Interviewer: A phenylalanine on the target's first helix sits amid the site, between leucines and a neighbouring sheet. The target is a PAS domain-containing protein from Deferribacterales: MEKRVLEEFLEEAPDIILTVDRHGVIIYWNKSAEEIFGFTKKEAEGGSLDIIIPEKLQQRHWEGFNKVMETGKSKYSKRDMLSVPAMTKSGEKIFIEFTITMVKGSSGDIEYCFAVIREKSKK

The starting minibinder is: SEEELIDMLAELIEKIKGMPADEQRKAGQEFARKNKAKMEAVPAENALLQIVLQVFKNWLKDWEAANQ

Predicted structure:
Amino acid sequence: MEKRVLEEFLEEAPDIILTVDRHGVIIYWNKSAEEIFGFTKKEAEGGSLDIIIPEKLQQRHWEGFNKVMETGKSKYSKRDMLSVPAMTKSGEKIFIEFTITMVKGSSGDIEYCFAVIREKSKK
Amino acid sequence: SEEELIDMLAELIEKIKGMPADEQRKAGQEFARKNKAKMEAVPAENALLQIVLQVFKNWLKDWEAANQ
């Protein structure tokens, strides 16, 4: 019961929340991710994160991602806010800030990671 | 315990619904202060709690920035 309250909190959070497995496949995509990136949960979950990565940056993204999955180490802490461009479904480039957290399973290997993302605010 | 923290967070979320933003902020800050050790002790493999806690920390950080 209380887990449902927390799950609803994540689904309805103003922050974009997404989770990928160790292979980069999207396993969770909250309501704010749908609103900001334009892909529905059905369109995103089960697919590649490529849908929001500018094409010219995809290779470097996956090289970095795979290195982290292989070593179990990220050079960024979960307190570091990263700032990068992203693509929406309509083809709009937006700029996002995010934190990323690596989660290890019972085996000790990274099992998945999650990102808490927000669009860079306009002042 | 993890189950204890889940229950406490769910209770906090429900309690602050409908409160003015200033009262929500005070309740959240008090919760974080009182439960810092429990929050830091959450195992990495507890995905739900790790995500919720990061969202909660971001929320408190924004509130502090907005009130500077």
């Amino acid at each position: 019961m209380e887990k449902r309250v927390l799950e609803e909190f994540l689904e309805e959070a103003p922050d974009i929340i997404l989770t990928v497995d160790r292979h980069g496949v999207i396993i969770y995509w909250n309501k704010s991710a749908e609103e900001i990136f334009g892909f529905t949960k059905k369109e995103a979950e089960g697919g590649s994160l490529d849908i929001i990565i500018p094409e010219k940056l995809q290779q470097r993204h996956w090289e970095g991602f795979n290195k982290v999955m292989e070593t179990g180490k990220s050079k960024y802490s979960k307190r570091d806010m990263l700032s990068v461009p992203a693509m929406t479904k309509s083809g709009e480039k937006i700029f996002i800030e995010f934190t990323i957290t690596m989660v290890k399973g019972s085996s000790g290997d990274i099992e998945y990671c999650f990102a808490v993302i927000r669009e860079k605010s306009k002042k | 315990s993890e189950e204890e923290l889940i229950d406490m967070l769910a209770e906090l979320i429900e309690k602050i619904k409908g409160m003015p933003a200033d009262e929500q902020r005070k309740a959240g800050q008090e919760f974080a202060r009182k439960n810092k050790a429990k929050m830091e002790a959450v195992p990495a493999e507890n995905a739900l709690l790790q995500i919720v806690l990061q969202v909660f920390k971001n929320w408190l950080k924004d509130w502090e920035a907005a009130n500077q």

How do they meet?

Designer: Binder helix 1 lies against that target helix, while helix 3 spans target L6, F9 and L10 and the sheet's F114 and V116. Every structure and binding effect we discuss is computed, not measured.

Interviewer: Would V55->Y be preferred over the start, our first baseline?

Designer: No, neither is predicted to bind better. On helix 3, tyrosine keeps valine's contacts with target F9, I17 and V116, reaches A13 and hydrogen-bonds to D15. The extra contacts bring no evident benefit.

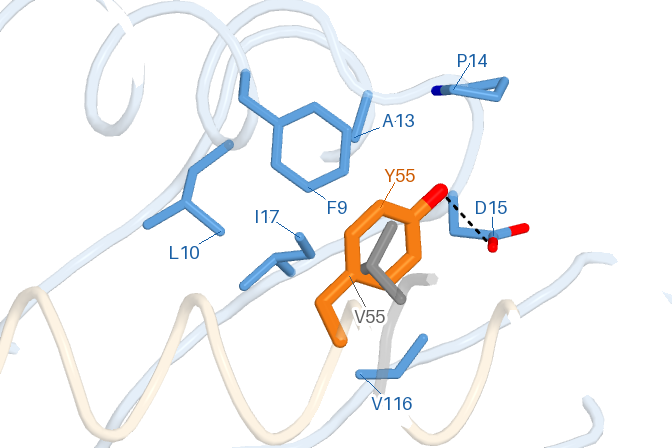
V55->Y, with the old side chain gray, the new orange, and target residues including F9, D15 and I17 blue. Throughout, dashed lines are the polar contacts of just the one model drawn; some don't hold up in repeat predictions, and the text doesn't count them.

Interviewer: What happens to binding with L48->M?

Designer: It is predicted to stay roughly unchanged. This helix 3 residue keeps target L6 but loses K3, while binder A47 gains target V103. Leucine stays.

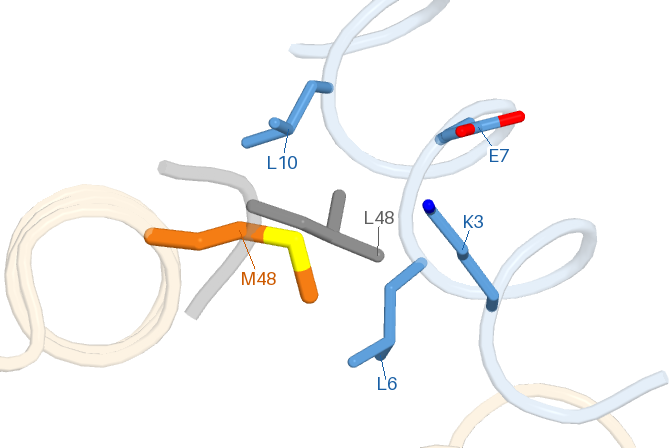
L48->M beside target K3, L6, E7 and L10.

Interviewer: Is I6->L/E14->F predicted to be the better binder?

Designer: No, predicted comparable. On helix 1, the leucine keeps target L6 but loses E2, and phenylalanine touches target V5 as glutamate does. Neither substitution is kept.

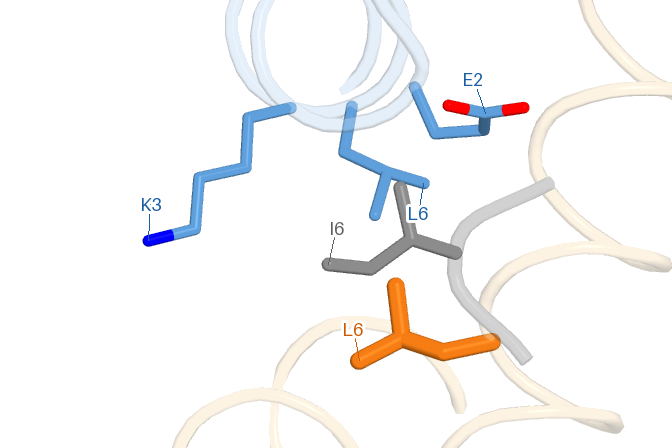
I6->L beside target E2, K3 and L6.

Interviewer: Claim: E45->K/V52->L binds better than the baseline. Agree or disagree?

Designer: Disagree; it is predicted worse, with no reliable pose. In the baseline, loop residue E45 only grazes target V103, while V52 nestles against target L6, F9 and L10. Leucine may crowd that spot, but the trial cannot separate the substitutions.

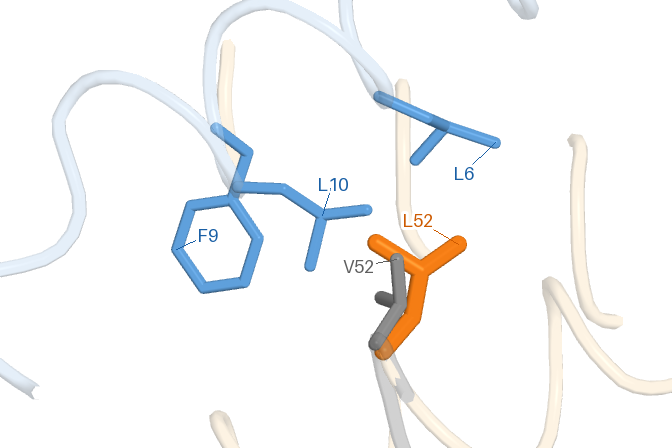
V52->L beside target L6, F9 and L10.

Interviewer: Is A10->L/E14->D predicted to be an improvement?

Designer: No, a step backward. Both original helix 1 residues touch target V5, and the alanine also meets E2. Leucine might be too bulky there, though the variant's placement is too uncertain to tell.

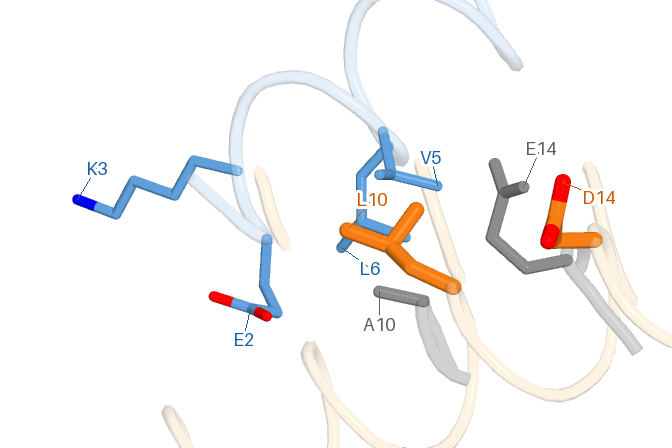
A10->L/E14->D laid onto the earlier design's pose, beside target E2 and V5.

Interviewer: Would L9->F be preferred over the baseline?

Designer: No, modelled binding is about equal. The larger ring on helix 1 turns a glancing contact with target L6 into fuller packing, without evident gain. We still keep the start.

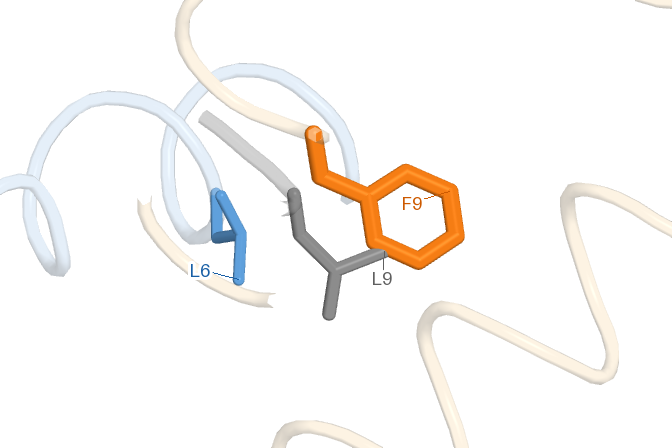
L9->F beside target L6.

Interviewer: What happens if we go with I6->V/N58->D?

Designer: Predicted binding improves greatly, making this the baseline. Valine keeps target E2 and releases L6. On helix 3, aspartate hydrogen-bonds to target T99, which asparagine only brushes. Binder L48 also gains target E7 and L10, and binder A21 gains P14. This trial alone credits neither substitution.

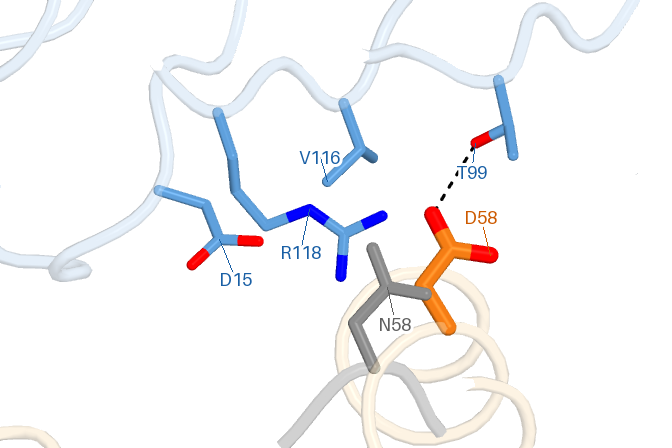
N58->D beside target D15, T99, V116 and R118.

Interviewer: Is D58->L/D62->A predicted to be the better binder?

Designer: No, predicted far worse. Leucine trades the hydrogen bond with target T99 for contact with V116, and alanine loses the salt bridge to target R118. This end of helix 3 probably needs to supply polar partners.

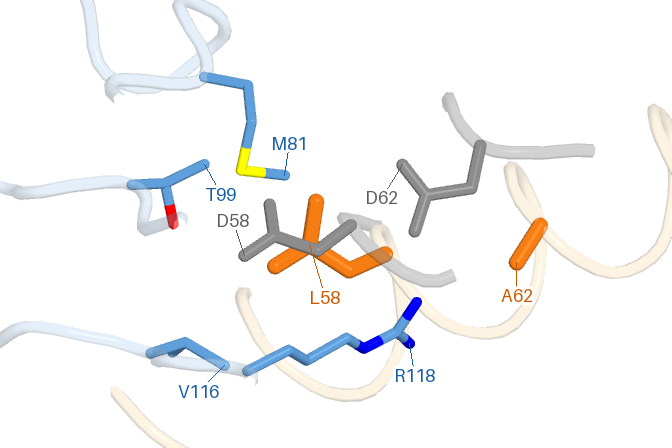
D58->L/D62->A beside target T99, V116 and R118.

Interviewer: Claim: E11->Q/F56->Y beats the baseline. Agree?

Designer: Agreed, it is predicted to bind better, and both carry forward. Position 11 on helix 1 has no lasting target contact either way, and both rings at 56 on helix 3 rest against target F9. Binder L49 gains target L6, but the contacts don't clearly explain the improvement.

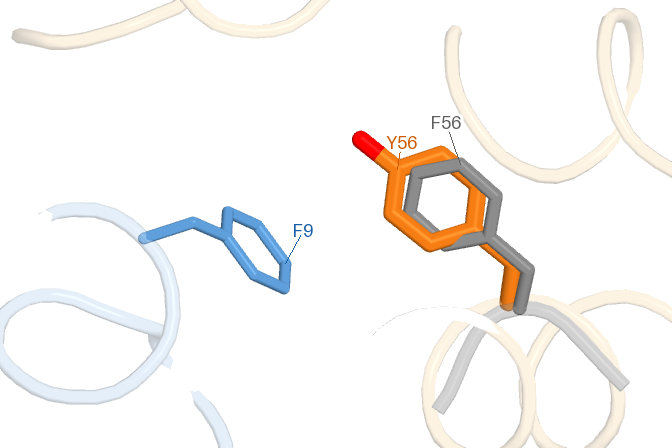
F56->Y beside target F9.

Interviewer: Is A21->G/L48->F expected to improve on that?

Designer: No, it is a step backward. Glycine on helix 2 loses most of alanine's contact with target P14 and may loosen the helix. Phenylalanine keeps target K3, E7 and L10 but loses L6. Either could be responsible.

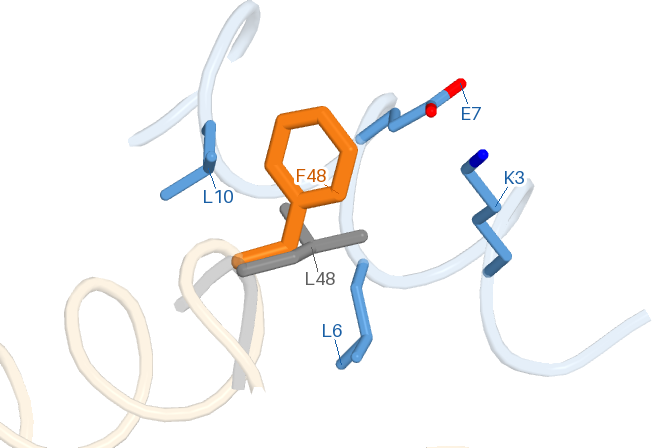
L48->F beside target K3, L6, E7 and L10.

Interviewer: Would E14->K/W59->R be preferred?

Designer: No, the baseline is predicted to bind far better. Tryptophan on helix 3 covers target F9 and P14 and hydrogen-bonds to D15. Arginine offers only a salt bridge to D15, while lysine at 14 loses target V5. The new charge pair apparently cannot replace the lost contacts, which include binder R25's own bridge to D15.

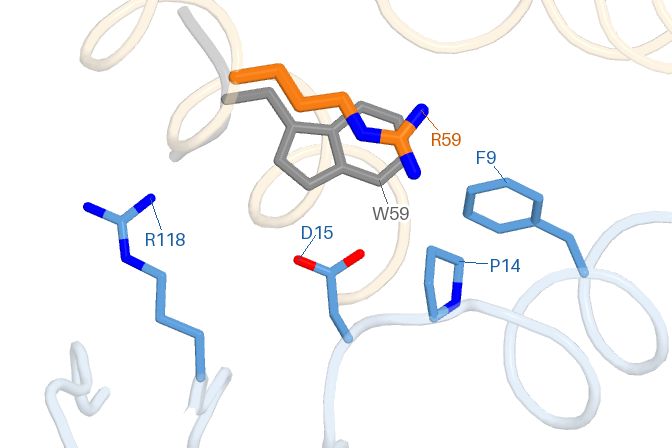
W59->R beside target F9, P14 and D15.

Interviewer: What happens to binding with E14->N/R25->G?

Designer: It gets far weaker in the prediction. Asparagine retains little contact with target V5, and glycine on helix 2 removes arginine's packing against target P14 and its bridge to D15. The binder shifts, and its K17 loses a salt bridge to target E8, suggesting an anchor is gone.

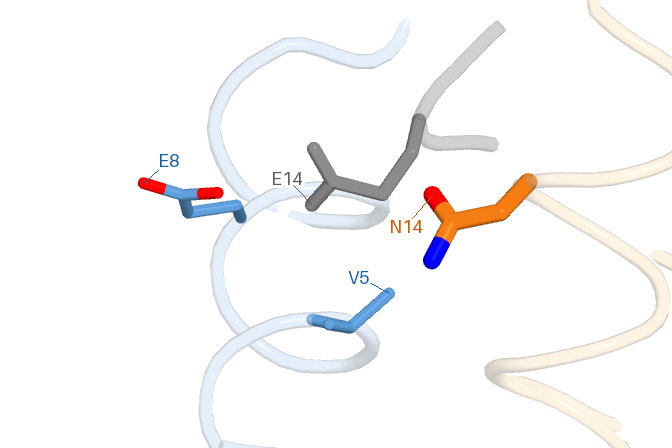
E14->N beside target V5 and E8.

Interviewer: Is R25->N/V52->A predicted to bind better?

Designer: No, far worse, and no dependable pose emerges. Asparagine lacks arginine's reach and charge for target D15, and alanine would presumably underfill the space among target L6, F9 and L10.

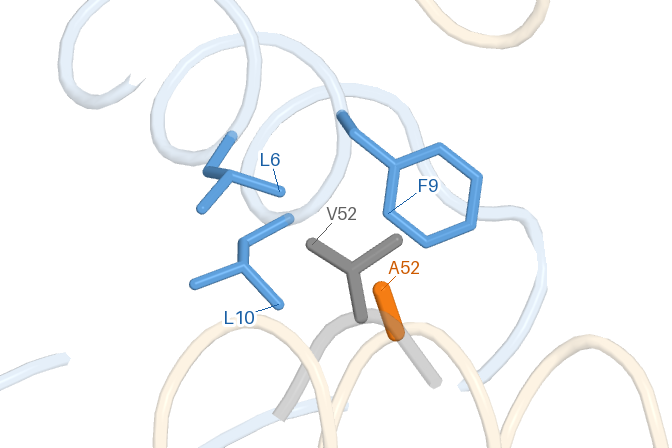
V52->A beside target L6, F9 and L10.

Interviewer: Claim: I13->F/I51->Y is the better binder. Agree or disagree?

Designer: Disagree; modelled binding is worse. On helix 1, phenylalanine keeps target F9 but trades V5 for E8 and E12. On helix 3, tyrosine keeps target F114 but trades L10 for V103. The rings may be too large to sit where the isoleucines do.

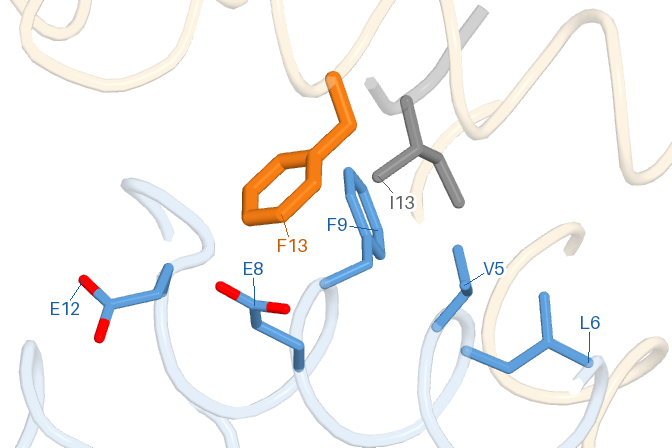
I13->F beside target V5, E8, F9 and E12.

Interviewer: Is R25->Y/I51->V a predicted improvement?

Designer: No, a large step backward. Valine keeps target L10 and F114, whereas tyrosine loses target P14 and D15. Every trial replacing binder R25 fares far worse, which implicates the arginine, although none changes it alone.

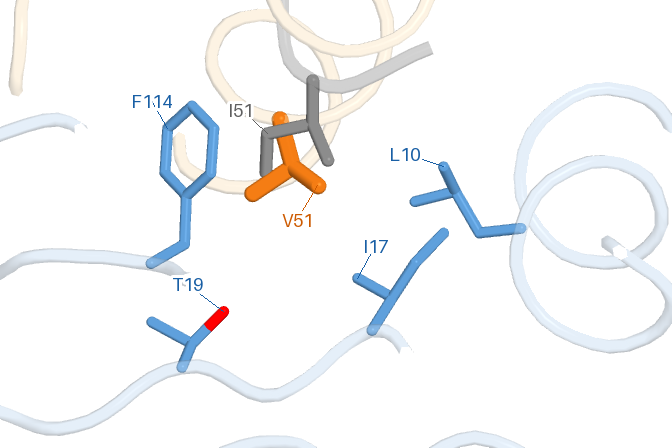
I51->V beside target L10, I17 and F114.

Interviewer: Would D58->N be preferred over the baseline?

Designer: Yes, it is predicted to bind better, and it is kept. The restored asparagine holds the hydrogen bond to target T99 and adds contact with M81, while binder Q54 hydrogen-bonds to the backbone of target K78. Negative charge seems unnecessary here. That hints that I6->V drives the earlier gain, though the surrounding sequence now differs.

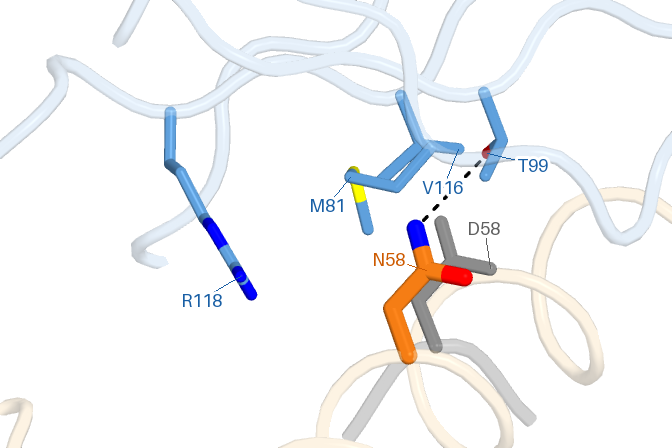
D58->N beside target M81, T99, V116 and R118.

Interviewer: Which design is best overall?

Designer: This one, which is the start with I6->V/E11->Q/F56->Y. It has a confidently modelled interface and is predicted to bind far better than the start: SEEELVDMLAQLIEKIKGMPADEQRKAGQEFARKNKAKMEAVPAENALLQIVLQVYKNWLKDWEAANQ

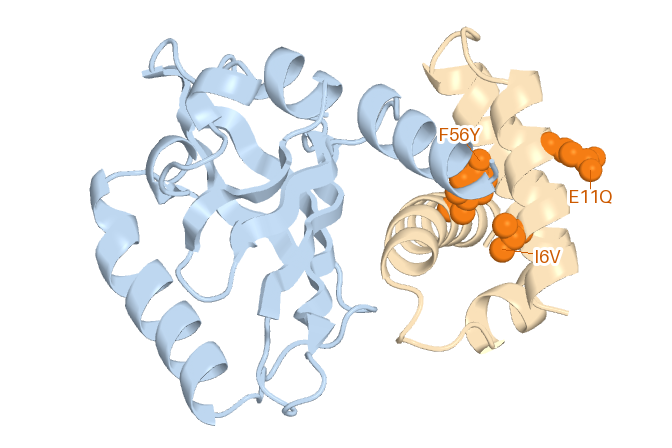
The final complex, with the target pale blue, the binder pale orange and the side chains of I6->V/E11->Q/F56->Y as orange spheres.

Interviewer: What does this target want from a binder?

Designer: The predictions favor modest aliphatic side chains at binder positions 10, 13, 48, 51, 52 and 55, covering target V5, L6, F9, L10 and the adjoining sheet. Binder Y56 and W59 add aromatic packing against target F9, and the best design has the smaller valine at 6.

Around that core, they favor polar partners: binder R25 and W59 for target D15, binder K17 for target E8, binder D62 for target R118, and a neutral amide at 58 for target T99.

They disfavor stripping those partners away, and extra bulk in the core gives level or worse results. Resizing binder V52 and putting glycine in helix 2 also look risky, though both warnings rest on paired substitutions.